User: My target is an HTH domain-containing protein from Clostridium chauvoei: MTGRVLIILRILSDKKIHTLEELSYKSEIPSSTIRRYINSFKDFGVEIESTRGPYGGYILKKFYYM

The starting design is an 84-residue minibinder: SEDDLDELKTFVLDVFLEEVEETDDLDEVREKVGDKAIKKVLDIIKRNGSSDWRELARYVVNKIYILLKLLAFEIAEEDAEEEQ

Predicted starting complex, target first:
Amino acid sequence: MTGRVLIILRILSDKKIHTLEELSYKSEIPSSTIRRYINSFKDFGVEIESTRGPYGGYILKKFYYM
Amino acid sequence: SEDDLDELKTFVLDVFLEEVEETDDLDEVREKVGDKAIKKVLDIIKRNGSSDWRELARYVVNKIYILLKLLAFEIAEEDAEEEQ
């Protein structure tokens, strides 16, 4: 068990915006996999905001119970 | 305080990452992370003297639950890939 999904959450835990490219580079996880993980987060009460653009980014806003 | 909650969140996540390297048993991960998280809450309470321990405890329980569900999601995706 590698906990790859938790690695992404750990990077986002600084509450700063991170680009998909940055997340992929830091985690060594493919961007398509990272998109799947982030899309699933809302089903588990993890609130991620995303921004559009060539270097769109993600920022952790809240865990559901905060 | 919010700083205490952020410290606790980071601690719980880091402990989860450590424990998943040591075992594939999610029940063992839950137990070991739970034990360490309780100790951290007690350390925070001792340090602050007036912390609301109920808020910290509820936060720990909820975070452990969410992180376990995310790990189960990852395992289910890995199993699906093997069946292709």

How does it sit on the target?

Model: Mainly through helices 1 and 3. On helix 1, L13, F16 and L17 gather around target L6, while D14 forms a salt bridge with target R10. On helix 3, K63 and I66 rest on target F63, and K69, L70 and F73 meet target F44. Binder E74 hydrogen-bonds to the start of the target's first helix.

All structures and effects here are computed, not measured, with each effect reflecting how a prediction model rates the interface.

User: What does E74D do in the first round?

Model: It is predicted to be tolerated, with no clear gain. E74 hydrogen-bonds to target T2 and the backbone of G3, R4 and V5. The shorter aspartate loses T2 but keeps those backbone bonds and adds one to target L6, while some contacts shift elsewhere. Either carboxylate probably suits the exposed amides at the start of a helix. The starting design remains the template, the best design so far, on which each substitution is made.

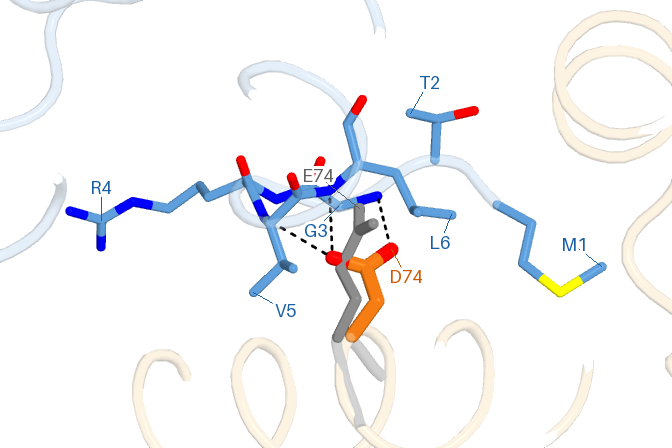
E74D near target residues M1 to L6, with the old binder laid onto the new pose, the old side chain gray, the new one orange and target residues blue. The close-ups each come from a single predicted structure, whose polar contacts are dashed; some don't hold up in repeat predictions, and the text doesn't count them.

User: What about K69L?

Model: It is predicted to diminish binding, so K69 stays. The lysine lies against target F44, but the model cannot place the leucine variant reliably, leaving no contacts to explain the drop.

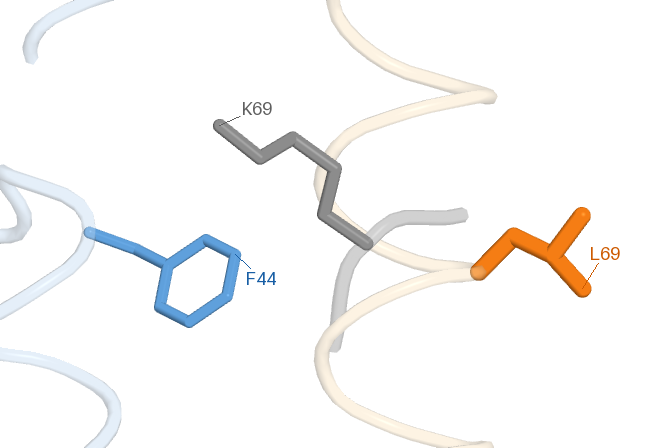
K69L beside target F44.

User: And N62Q?

Model: It ranks about level with the template, which is unchanged. N62 touches target Y65, whereas glutamine finds no lasting partner, suggesting that this contact contributes little.

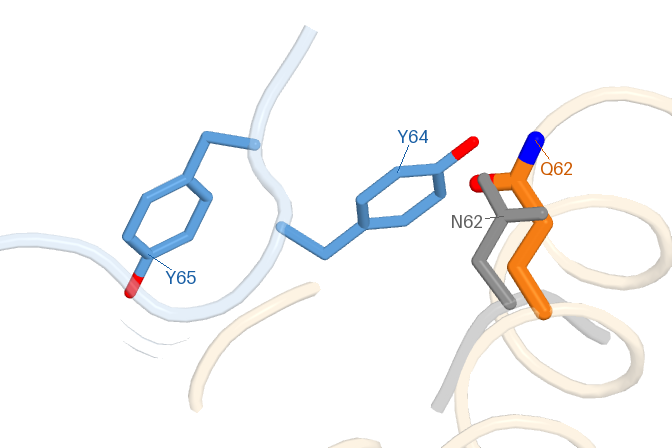
N62Q with target Y64 and Y65.

User: How does T10I fare?

Model: It is predicted to boost binding and joins the template. On helix 1, threonine only grazes target R10, while isoleucine packs against it. The larger, nonpolar side chain probably makes a better partner for the hydrocarbon stretch of the arginine.

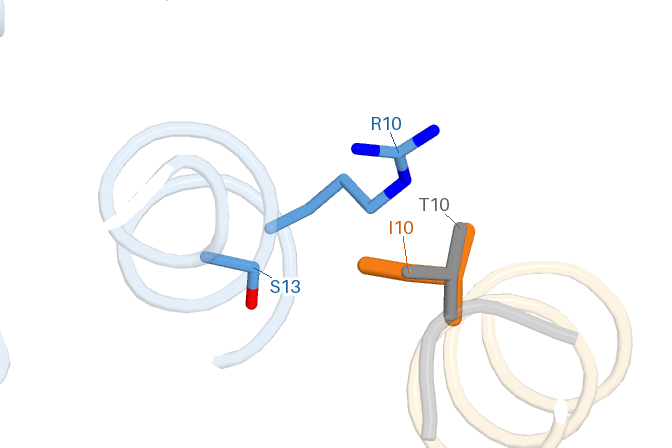
T10I with target R10 and S13.

User: What happens with Y65R in the binder?

Model: Predicted binding is essentially unchanged, and the template keeps its tyrosine. Neither side chain at this helix 3 position makes a consistent contact with the target, which fits the neutral result.

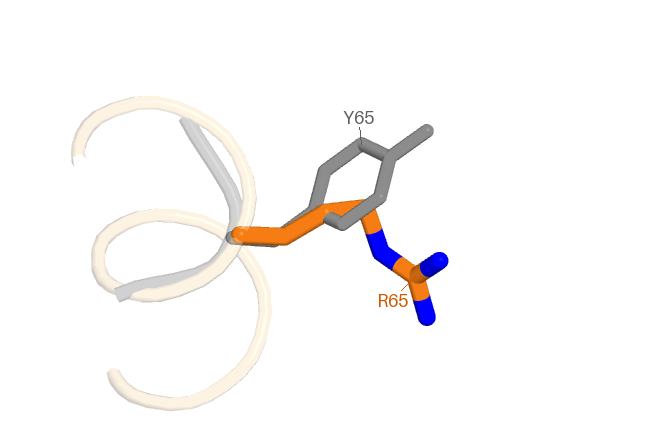
Binder Y65R, with no target residue close enough to be drawn.

User: And E74P?

Model: It is predicted to be severely damaging and is discarded. The variant has no reliable pose, so the reason must be inferred. Proline lacks the carboxylate that engages the backbone of target G3, R4 and V5, and it may also distort helix 3. The tolerated aspartate retains that carboxylate.

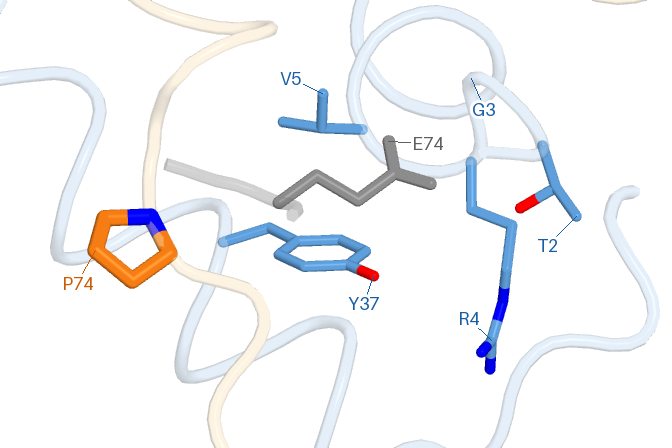
E74P laid onto the earlier design's pose, with target T2, G3, R4, V5 and Y37.

User: What does K69F do?

Model: This variant ranks lower, so the template stands. Phenylalanine meets target F44 as lysine does, and binder E78 gains a salt bridge with target R4, so the contacts do not explain the loss. Since leucine also fares worse, the lysine's charge may matter.

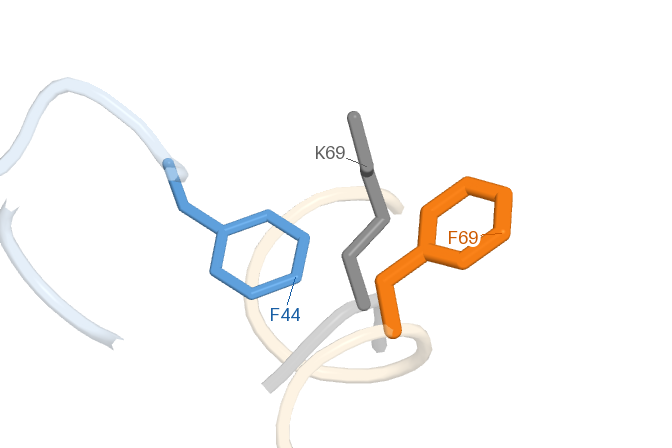
K69F beside target F44.

User: How about I75M?

Model: It is predicted to be tolerated but is not carried forward. Both side chains lean on target M1, which seems to accept either hydrophobic shape. A salt bridge from binder D6 to target K15 appears without a clear benefit.

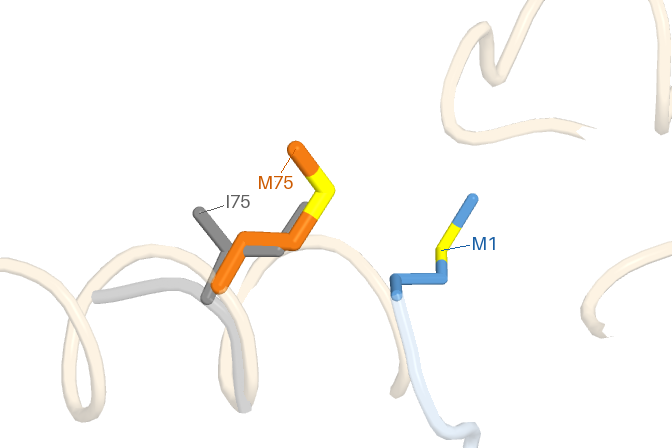
I75M beside target M1.

User: And F73M?

Model: The ranking hardly moves, and F73 stays. Its ring covers target Y37, S40 and F44, while methionine reaches only S40 and F44. A flexible hydrophobic side chain appears to be enough here.

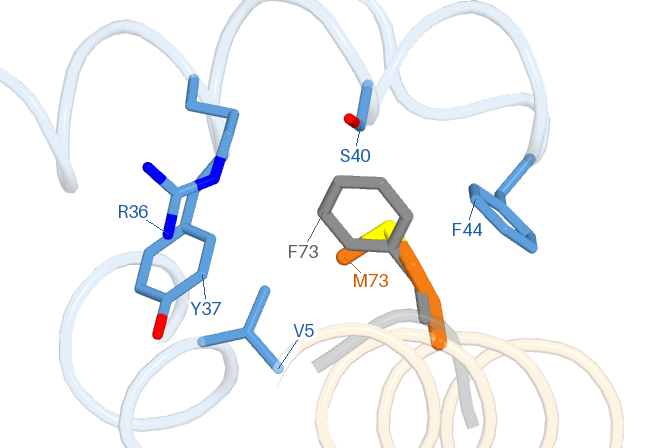
F73M with target V5, R36, Y37, S40 and F44.

User: What comes of L71I?

Model: It is predicted to destabilize the complex, so the template keeps L71. Both residues contact target L6, but with isoleucine, binder I75 loses touch with target M1. Branching closer to the backbone may disturb how this stretch of helix 3 fits.

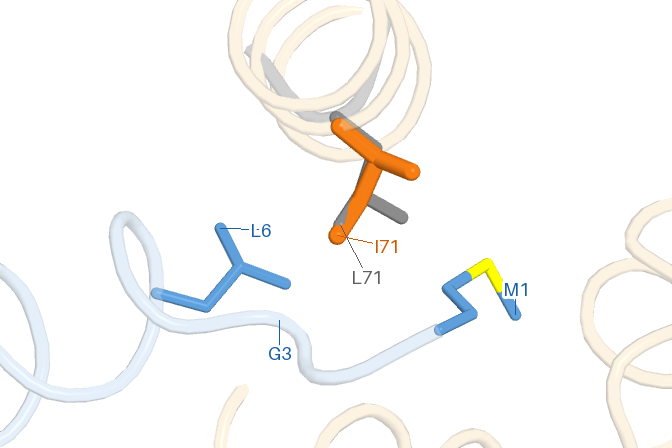
L71I with target M1, G3 and L6.

User: What about E55R?

Model: It is predicted to be neutral and is not kept. Neither residue steadily engages the target, which probably explains why even a charge reversal matters so little.

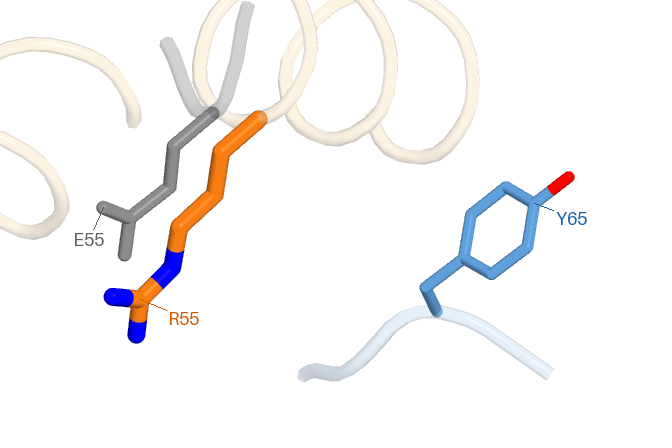
E55R with target Y65.

User: How does L13I do?

Model: By the model, this variant is more likely to bind, and it becomes the template. Binder L13 contacts target L9 and R10. Isoleucine keeps both and also reaches target F63, so its branched shape may fit this largely nonpolar patch better.

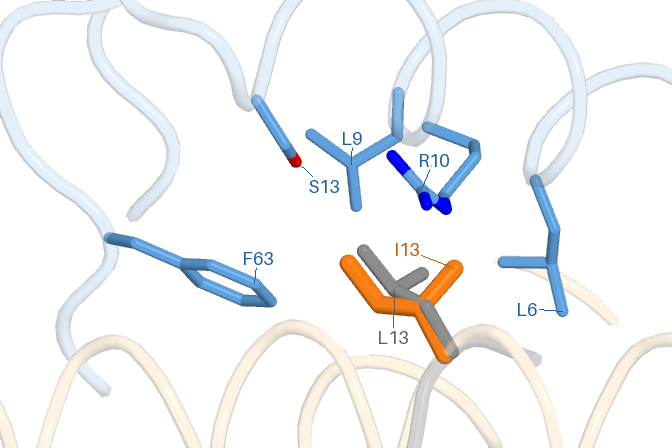
L13I with target L6, L9, R10, S13 and F63.

User: And K63L?

Model: It is predicted to be advantageous and is carried forward. Lysine rests on target F63 and hydrogen-bonds to its backbone. Leucine keeps only the packing, and binder I13 and L67 lose their contacts with that ring. The contacts alone do not explain the gain, though leucine may be easier to bury beside an aromatic ring than a charged lysine.

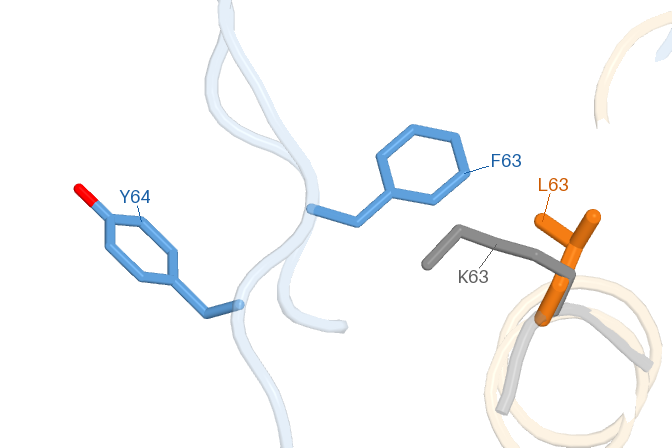
K63L with target F63 and Y64.

User: What does L17M do?

Model: It is predicted to boost binding greatly and enters the template. Leucine touches target L6, I7 and R10, while methionine keeps L6 and R10. Elsewhere, binder V20 now reaches target L6, and binder K9 settles against target S13 and hydrogen-bonds to its backbone. The flexible, unbranched methionine may let helix 1 seat better along its length.

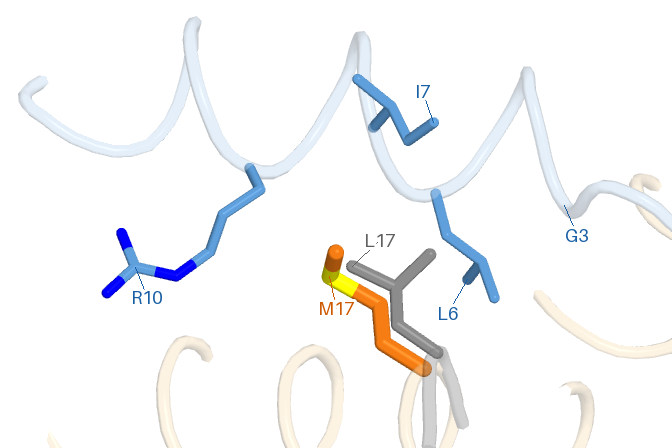
L17M with target G3, L6, I7 and R10.

User: How about K69E?

Model: It ranks far lower and is dropped. Glutamate still lies against target F44, but binder K9 loses its hold on target S13, and binder R58 parts from target Y65. The negative charge may be unfavorable near target D43, the neighbor of F44.

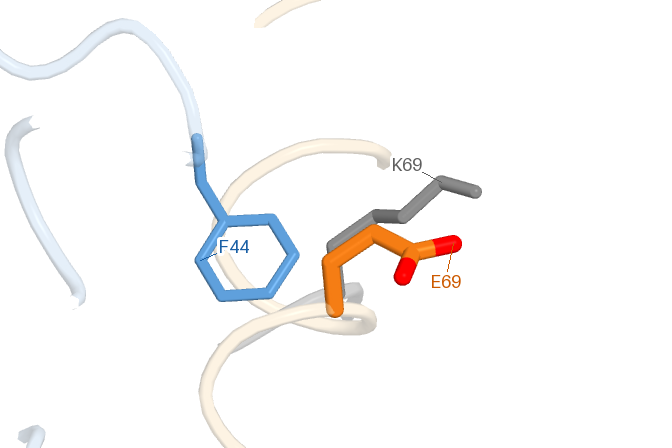
K69E beside target F44.

User: And K69R?

Model: It is predicted to be tolerated, with no gain, so K69 remains. Arginine keeps the contact with target F44. Phenylalanine and glutamate do too, yet both rank below lysine, as does leucine. Positive charge is therefore the likeliest preference, although no salt bridge appears at this position.

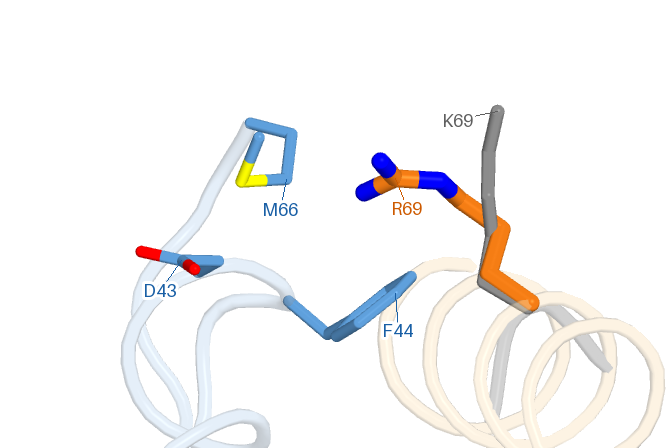
K69R with target D43, F44 and M66.

User: Which design is best overall?

Model: The one carrying T10I, L13I, L17M and K63L: SEDDLDELKIFVIDVFMEEVEETDDLDEVREKVGDKAIKKVLDIIKRNGSSDWRELARYVVNLIYILLKLLAFEIAEEDAEEEQ

It ranks far higher than the start, and its interface is confidently predicted.

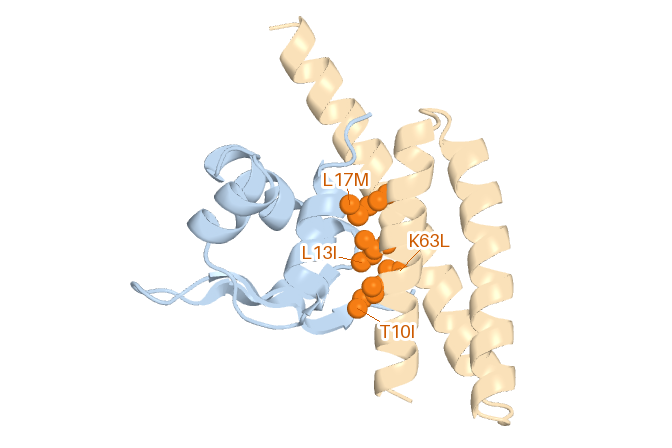
The whole final complex, with the target pale blue, the binder pale orange and the side chains that differ from the start as orange spheres.

User: So what does this target want from a binder?

Model: The predictions favor a hydrophobic face on helix 1 against target L6, L9 and the stalk of R10, with isoleucine at 13 and especially methionine at 17, alongside the salt bridge from binder D14. Isoleucine is also favored at 10, although its contact with target R10 does not persist in the final model.

On helix 3, they favor leucine at 63 against target F63, leucine at 71 against target L6, and a long, positively charged side chain at 69 beside target F44. Position 74 suits glutamate or aspartate, capping the target's first helix. Binder L70 sits among target V5, F41 and F44, but no round tests it. Binder positions 73 and 75 accept methionine, while 55, 62 and 65 tolerate the substitutions tried.

The predictions argue against proline at 74, isoleucine at 71, and hydrophobic or, above all, acidic residues at 69.